Biochemist: The target is a head-tail adaptor protein from Lactobacillales: MYAPQKLKAQSKAQVEDGIGGFNESWRDYKSFDGYIDLLQGSDLTNAQNAFIEESTHVLIIPQYQAGITDDMRILDESNRWYEITYADDPVNIQHHNELYLKFGGVLDG

The starting antibody Fv is: VH: QITLKESGPTLVKPTQTLTLTCTFSGFSLTTTGTGVSWIRQPPGKALEWLALIVWNDEKVNNPSLKSRLTVTKDTSKNQVVLTMTNMDPVDTATYYCARDFNNGDFDYWGQGTLVTVSS VL: DIQMTQSPSSLSTSVGDRVTITCRASQGISDYLAWYQQKPGKAPKLLIYEASNLYSGVASRFSGSGSGTDFTFTISSLQPEDVATYFCQQDYSSLYTFGQGTKLEIK

A model of the two together, with the target as the first chain:
Amino acid sequence: MYAPQKLKAQSKAQVEDGIGGFNESWRDYKSFDGYIDLLQGSDLTNAQNAFIEESTHVLIIPQYQAGITDDMRILDESNRWYEITYADDPVNIQHHNELYLKFGGVLDG
Amino acid sequence: QITLKESGPTLVKPTQTLTLTCTFSGFSLTTTGTGVSWIRQPPGKALEWLALIVWNDEKVNNPSLKSRLTVTKDTSKNQVVLTMTNMDPVDTATYYCARDFNNGDFDYWGQGTLVTVSS
Amino acid sequence: DIQMTQSPSSLSTSVGDRVTITCRASQGISDYLAWYQQKPGKAPKLLIYEASNLYSGVASRFSGSGSGTDFTFTISSLQPEDVATYFCQQDYSSLYTFGQGTKLEIK
């Protein structure tokens, strides 16, 4: 009913820091529209997956997006970021994505 | 330097199975976030997307052709293979493979290979 | 699926002129639209992604705008090498679809 959010999935890359070590950096993988909602207590008590129990939000992506994995993060237009705790393909028919998220904070711009 | 090249038969008879190989260099399908698509263009007509395979081996086929298409990859050879069953003269087209940039934006394309389906 | 309708189907104009091509989607697609250039006998070349972002290495005379259902592609000053067919393409749905193309010629 309401408008979806504009979101992107980001993956990690390691970048040398110039002094013999590495920094992690995030690079864009995919941009898409989706719906992020708070998880309710009933959603958590019905979960059979420990990663879902650690989650704060769920993301529904109505247009299936391949290649999103649980080592990626979700970023919204307000620079809020979310860790993906569990990536689900309900009924395994690639109809939509259902991603369980843990809110991580706001990126400084 | 990123390149892709399509190879396979240029003439196929109706009902036969087409197998095309995309060989690419300058990137790897083991790299997180990479993908390759197959796209065709009948002579004088619009492009039609066929299939996608991504780094984690997920695959998406055009639903109108879903039962006819198989896409696989061999990351050690930097190859993607398209198999299309039950070819028909309406499937005559130039077949391209392309790198998927930012989920559905195709930034590098092969030169294409014309496949003619004729008795 | 999402149908993409381009206008005009062909266009003939002069070097130095401003060129405008439009693309309409059959439903809202936000800004998930790309523009491609295809020269005869060649593969398409990506020019614009996400409606308005210029792809790396593409000349600044090319631009795009729009969101929702109505999109515009512009060449600010036509050059001889811009003779080609131009396609829009949506990636909002899992079935990527392309416009029928606009053939651009120089008078």
């Amino acid at each position: 009913m309401y408008a979806p959010q504009k979101l992107k999935a980001q993956s990690k890359a390691q970048v040398e820091d110039g002094i013999g070590g590495f920094n992690e950096s995030w690079r864009d993988y995919k941009s898409f529209d989706g719906y992020i909602d708070l998880l309710q207590g009933s959603d958590l008590t019905n979960a059979q997956n420990a990663f879902i129990e650690e989650s704060t939000h769920v993301l529904i992506i109505p247009q299936y997006q391949a290649g999103i994995t649980d080592d990626m993060r979700i970023l919204d237009e307000s620079n809020r970021w979310y860790e993906i705790t569990y990536a689900d393909d309900p009924v395994n028919i690639q109809h939509h994505n259902e991603l369980y998220l843990k809110f991580g904070g706001v990126l400084d711009g | 330097q990123i390149t892709l090249k399509e190879s396979g038969p240029t003439l196929v008879k109706p009902t036969q199975t087409l197998t095309l190989t995309c060989t690419f260099s300058g990137f790897s399908l083991t790299t997180t976030g990479t993908g390759v698509s197959w796209i065709r263009q009948p002579p004088g007509k619009a492009l039609e997307w066929l299939a996608l395979i991504v780094w984690n081996d997920e695959k998406v086929n055009n639903p109108s052709l879903k039962s006819r298409l198989t896409v696989t990859k061999d990351t050690s050879k930097n190859q993607v293979v398209l198999t299309m069953t039950n070819m028909d003269p309406v499937d005559t087209a130039t077949y391209y493979c392309a790198r998927d940039f930012n989920n559905g934006d195709f930034d590098y394309w092969g030169q294409g290979t014309l496949v003619t389906v004729s008795s | 699926d999402i149908q993409m309708t381009q206008s005009p189907s062909s266009l003939s104009t002069s070097v130095g002129d401003r060129v405008t091509i439009t693309c309409r989607a059959s439903q809202g697609i936000s800004d998930y639209l790309a523009w491609y250039q295809q020269k005869p006998g060649k593969a398409p070349k990506l020019l614009i992604y996400e409606a308005s972002n210029l792809y790396s290495g593409v000349a600044s005379r090319f631009s795009g705008s729009g969101s929702g259902t109505d999109f515009t592609f512009t060449i600010s000053s036509l050059q001889p090498e811009d003779v080609a067919t131009y396609f829009c393409q949506q990636d909002y749905s899992s079935l990527y679809t392309f416009g029928q193309g606009t053939k651009l010629e120089i008078k």

Structural biologist: All structures and outcomes here are computed predictions, not measurements.

Biochemist: Numbering each chain sequentially, what does light Y32N in CDR-L1 do?

Structural biologist: It scores above the start and becomes the parent sequence. The tyrosine lies against target Ser31, Phe32 and Asp33, hydrogen bonding to the latter two, while asparagine bonds only to the Ser31 backbone. However, heavy Asn103, light Asp91 and light Tyr92 gain hydrogen bonds to target Tyr29, Lys30 and Asp33, respectively. A smaller residue may let neighboring loops settle closer.

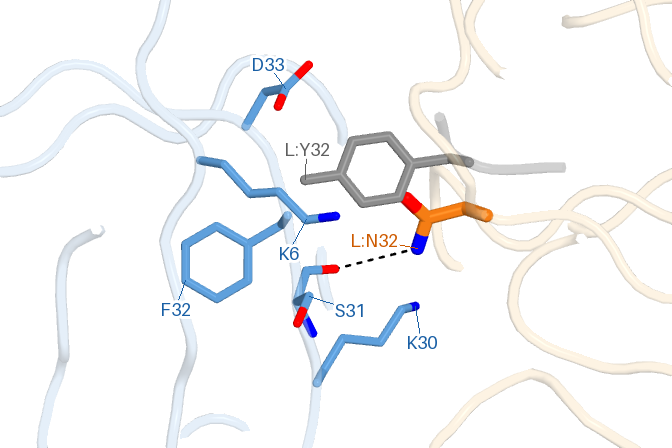
Light Y32N near target Ser31, Phe32 and Asp33, with the old side chain gray, the new one orange and target residues blue. Here and below, any dashes link polar atoms that lie close in one sampled model; a bond that most other predictions lack is treated as absent in the text.

Biochemist: And light S30Y, in the same loop?

Structural biologist: That scores far below the parent sequence. Serine only grazes target Asp33, whereas tyrosine packs and hydrogen bonds there. But the heavy chain loses hydrogen bonds to target Arg27, Tyr29 and Lys30, perhaps because the ring shifts the antibody.

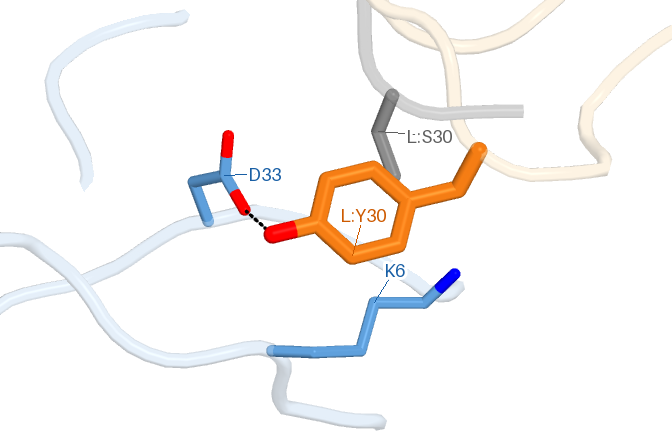
Light S30Y beside target Lys6 and Asp33.

Biochemist: What about heavy E58Y in CDR-H2, with light Y92N and S94G in CDR-L3?

Structural biologist: This design scores far below, with no reliable placement on the target. All three original residues make hydrogen bonds to the target loop from Tyr64 to Gly67, so any of the mutations could be responsible.

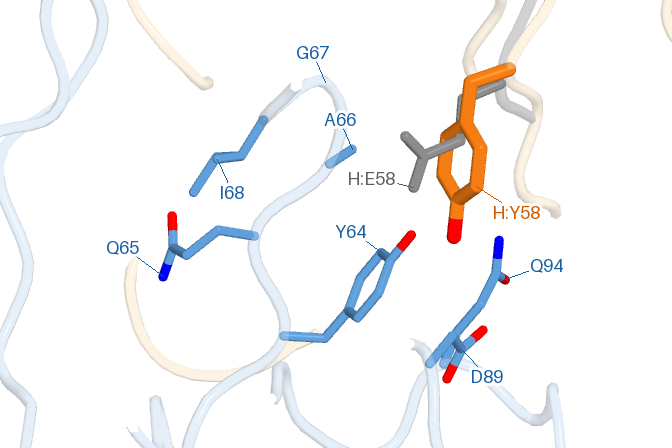
Heavy E58Y overlaid on the parent's pose, near target Tyr64, Ala66 and Gly67.

Biochemist: How do heavy V54Q and V60H in CDR-H2 fare with heavy N102E in CDR-H3?

Structural biologist: Together they score far below the parent sequence. Each turns a marginal contact into hydrogen bonding or packing, yet established contacts with target Tyr29, Thr69 and Gln94 disappear. The new glutamate also sits against target Asp28, where like charges may repel.

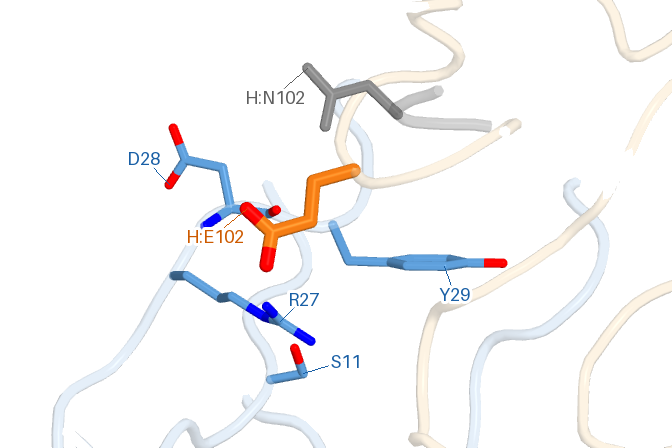
Heavy N102E beside target Asp28 and Tyr29.

Biochemist: Suppose heavy N103Q joins light S30R and D31I?

Structural biologist: The combination scores below. Arginine gains a salt bridge to target Asp33, but isoleucine gives up the one to target Lys6. In CDR-H3, the longer glutamine keeps asparagine's packing without its hydrogen bonds to target Tyr29 and Ala66.

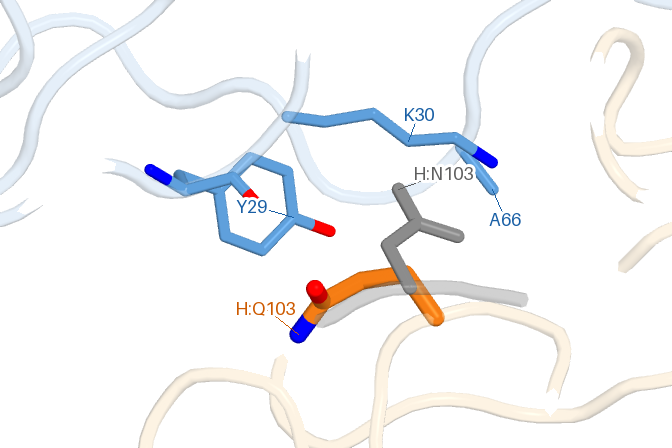
Heavy N103Q among target Tyr29, Lys30 and Ala66.

Biochemist: What of light D31E, N32H and D91E?

Structural biologist: They score below the parent sequence. Light Glu31 preserves the bridge to target Lys6, but histidine trades the hydrogen bond to target Ser31 for packing, and light residue 91, in CDR-L3, lets go of target Lys30.

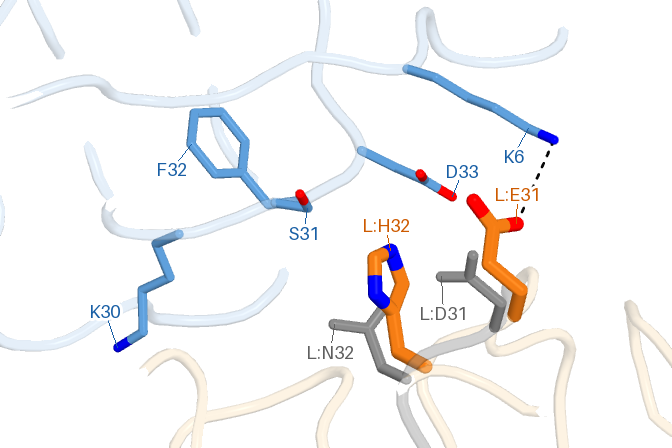
Light N32H and D31E near target Lys6 and Ser31.

Biochemist: And heavy N102R alone?

Structural biologist: It scores about level, so it is not kept. Like asparagine, the arginine merely skims target Asp28 and Tyr29.

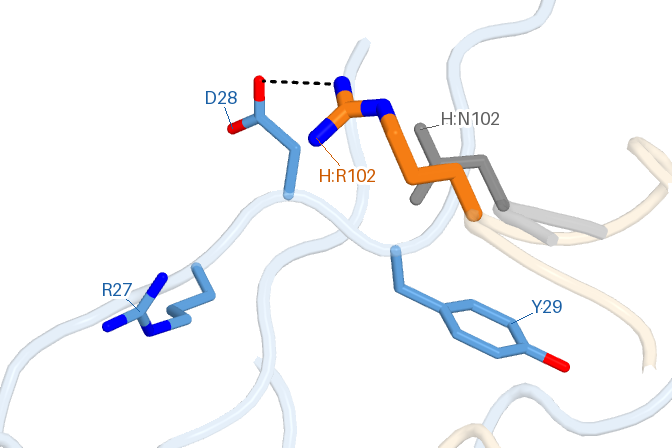
Heavy N102R near target Asp28 and Tyr29.

Biochemist: What if heavy N102R comes with heavy W55F and light S93T?

Structural biologist: That scores above the parent sequence and replaces it. In CDR-H2, tryptophan rests on target Thr69, while the smaller phenylalanine also reaches Gly67 and Met72. Arginine now forms a salt bridge with target Asp28. In CDR-L3, threonine loosens the contact with target Gln63, and light Ser94 loses hydrogen bonds. Arginine alone makes no clear difference, so at least one companion probably matters.

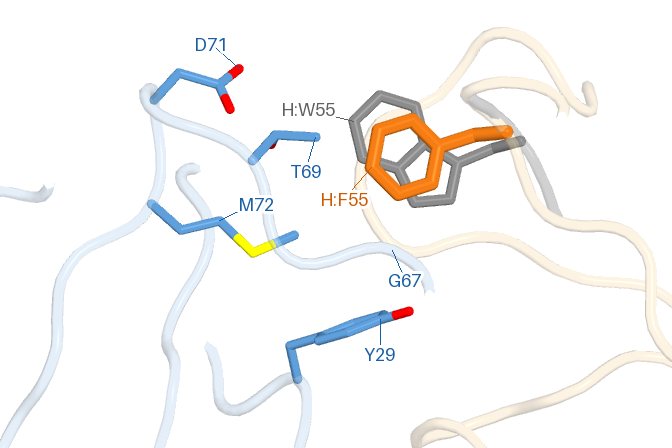
Heavy W55F beside target Gly67, Thr69 and Met72.

Biochemist: How about heavy T34V in CDR-H1, light N53K in CDR-L2 and light L95F in CDR-L3?

Structural biologist: The design scores roughly even with the parent sequence, which stays. Valine and lysine make no lasting contact. Phenylalanine reaches target Tyr64, unlike leucine, but losing the salt bridge to target Asp28 may offset that.

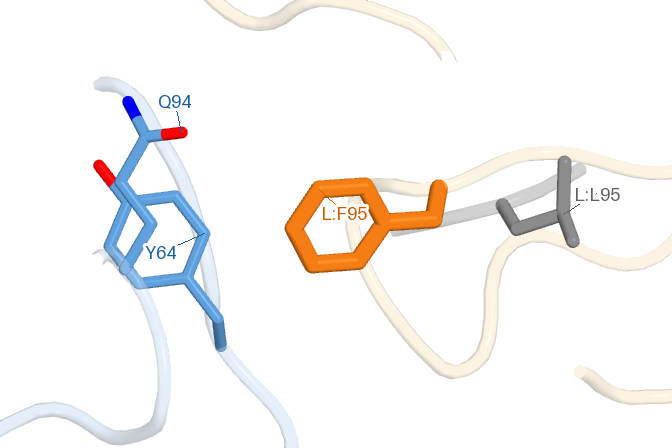
Light L95F near target Tyr64 and Gln94.

Biochemist: What happens with heavy V60L, light S30E and light Y96N?

Structural biologist: They score far below, and the predicted docking becomes uncertain. The original residues, including light Tyr96 in CDR-L3, only brush the target, so their contacts do not explain the drop.

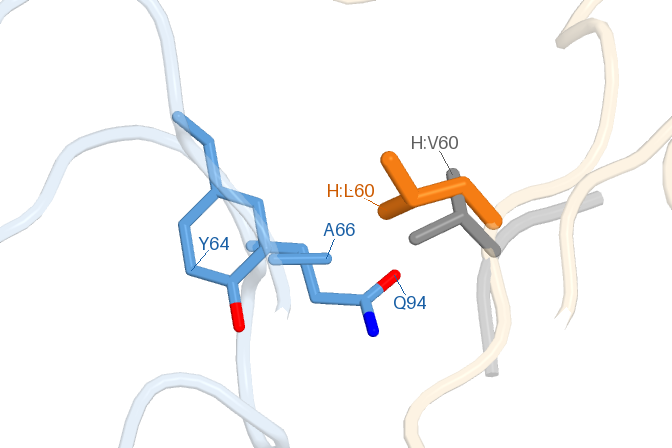
Heavy V60L with target Tyr64, Ala66 and Gln94.

Biochemist: And heavy G35S, F55W and R102G?

Structural biologist: This set scores far below the parent sequence. Heavy residue 35, in CDR-H1, makes no stable contact either way. Tryptophan gives up packing against target Gly67 and Met72, glycine cannot bridge to target Asp28, and heavy Asn103 loses hydrogen bonds, possibly because glycine loosens its loop.

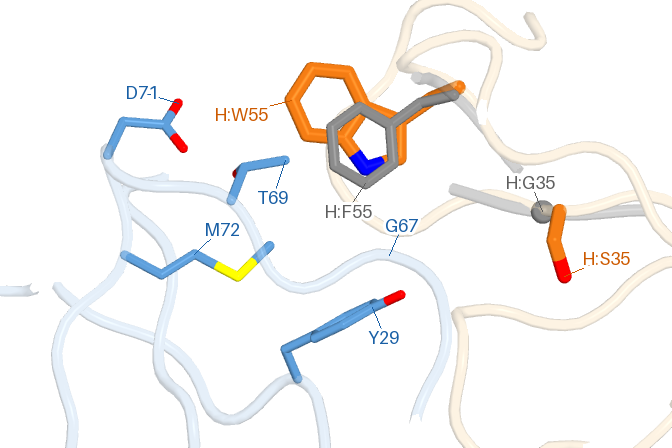
Heavy F55W and G35S near target Gly67, Thr69 and Met72.

Biochemist: Where do heavy N56L and E58Y with light T93S land?

Structural biologist: They score far below, leaving no dependable model of the complex. In the parent sequence, heavy Asn56 rests on target Thr69, and heavy Glu58 hydrogen bonds to target Tyr64 and Gly67. Both designs containing E58Y fare badly, though neither isolates it.

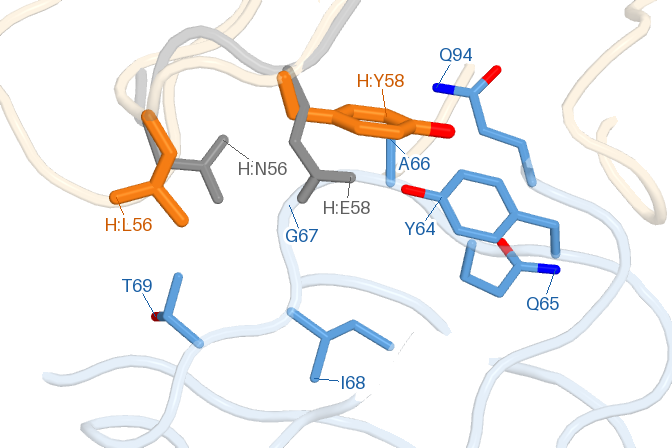
Heavy E58Y and N56L overlaid on the parent's pose, near target Tyr64, Gly67 and Thr69.

Biochemist: What does light L95F do by itself?

Structural biologist: It scores about the same and is set aside. Again, packing against target Tyr64 appears while the bridge to target Asp28 vanishes.

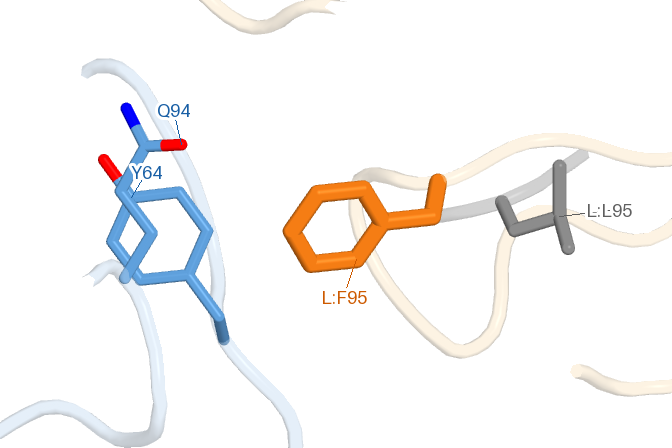
Light L95F beside target Tyr64 and Gln94.

Biochemist: And the reversal, light N32Y?

Structural biologist: It scores below the parent sequence. Tyrosine regains contacts with target Phe32 and Asp33, but CDR-H3 loses interactions with target Asp28 and Tyr29. That supports the idea that bulk here costs contacts elsewhere.

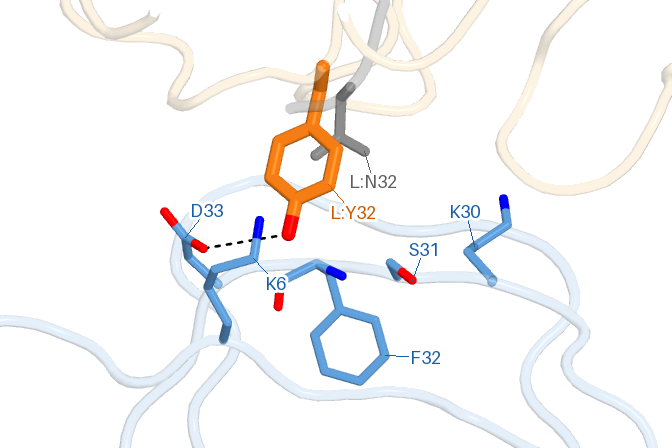
Light N32Y against target Ser31, Phe32 and Asp33.

Biochemist: What about heavy V60L with light E50S and D91K?

Structural biologist: The result scores far below. Leucine packs more fully than valine against target Tyr64, Ala66 and Gln94. However, serine in CDR-L2 drops the hydrogen bond to target Ser31, and D91K replaces a salt bridge partner of target Lys30 with a potentially repulsive positive charge.

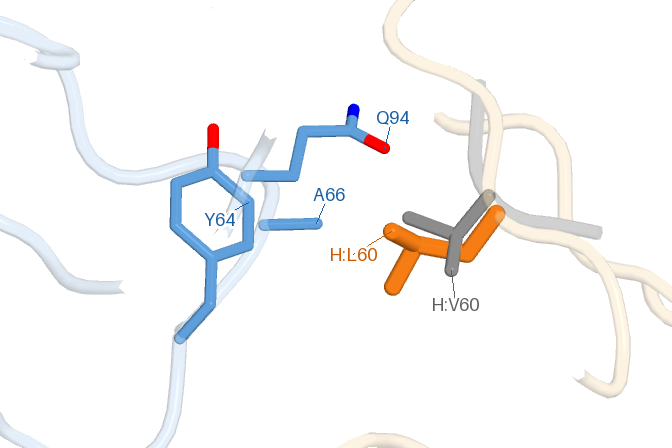
Heavy V60L among target Tyr64, Ala66 and Gln94.

Biochemist: How does heavy V60N do with light N32H and Y96Q?

Structural biologist: It scores far below the parent sequence, and no trustworthy binding arrangement emerges. Of the replaced residues, only light Asn32 hydrogen bonds to the target, but both designs that alter light Tyr96 fall sharply, so that ring may have a structural role.

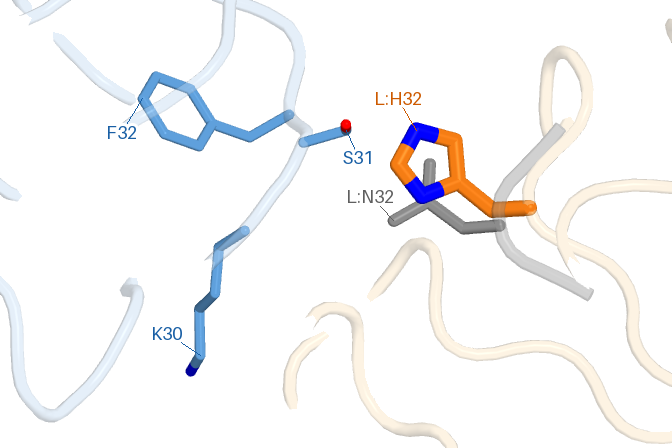
Light N32H with target Lys30, Ser31 and Phe32.

Biochemist: And heavy D100E and D105A in CDR-H3, with light L95F?

Structural biologist: This design scores above the parent sequence and is kept. Neither aspartate has a stable target contact; glutamate just grazes target Tyr29, and alanine stays clear. Phenylalanine meets target Tyr64, now with the bridge to target Asp28 intact. Heavy Asn103 rearranges its hydrogen bonds to engage target Ser31 and the Tyr29 backbone. Since L95F alone is neutral, one or both heavy mutations probably contribute, perhaps by reshaping their loop.

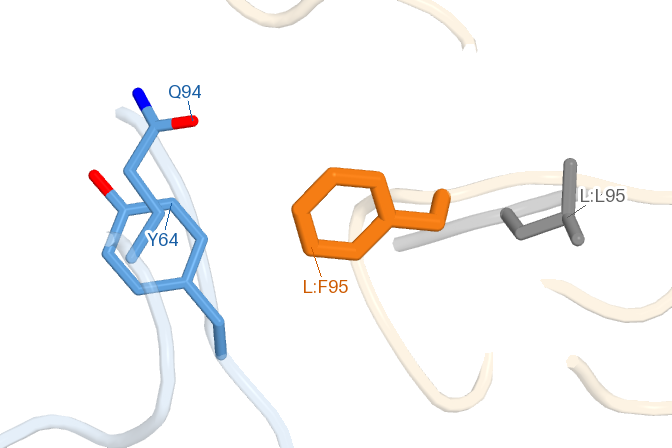
Light L95F next to target Tyr64 and Gln94.

Biochemist: Which design is best overall?

Structural biologist: That one, carrying heavy W55F, D100E, N102R and D105A with light Y32N, S93T and L95F. It scores far above the start, with moderate confidence in its predicted interface. Its sequence is: VH: QITLKESGPTLVKPTQTLTLTCTFSGFSLTTTGTGVSWIRQPPGKALEWLALIVFNDEKVNNPSLKSRLTVTKDTSKNQVVLTMTNMDPVDTATYYCAREFRNGAFDYWGQGTLVTVSS VL: DIQMTQSPSSLSTSVGDRVTITCRASQGISDNLAWYQQKPGKAPKLLIYEASNLYSGVASRFSGSGSGTDFTFTISSLQPEDVATYFCQQDYTSFYTFGQGTKLEIK

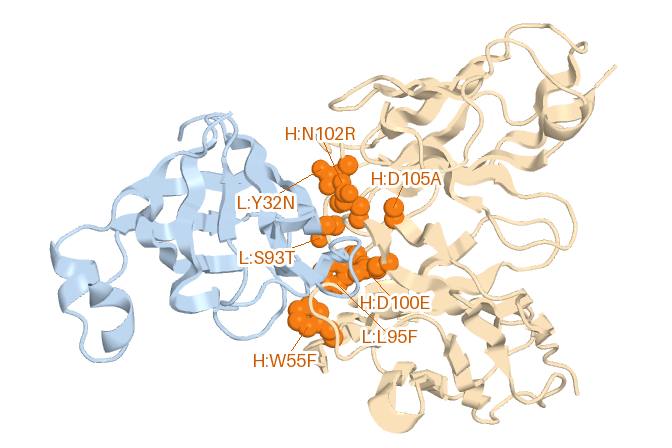
The final complex, with the target pale blue, the antibody pale orange and side chains that differ from the start as orange spheres.

Biochemist: So what does this target want from a binder?

Structural biologist: Along the target's strands, the predictions favor compact polar side chains and complementary charges. Light Asn32 and heavy Asn103 hydrogen bond to target Ser31, while light Asp31 pairs with target Lys6 and heavy Arg102 with target Asp28. Along the target's loop, they favor aromatic packing: light Tyr92 on Gln63, light Phe95 on Tyr64, and heavy Phe55 on Gly67, Thr69 and Met72. Heavy Glu58 and light Ser94 add hydrogen bonds there.

They disfavor tyrosine at light positions 30 and 32. Less certainly, because the mutations come in groups, they disfavor replacing heavy Glu58, light Asp91 or light Tyr96. Above all, they tend to penalize a new local contact that costs CDR-H3 its hold on the target strand.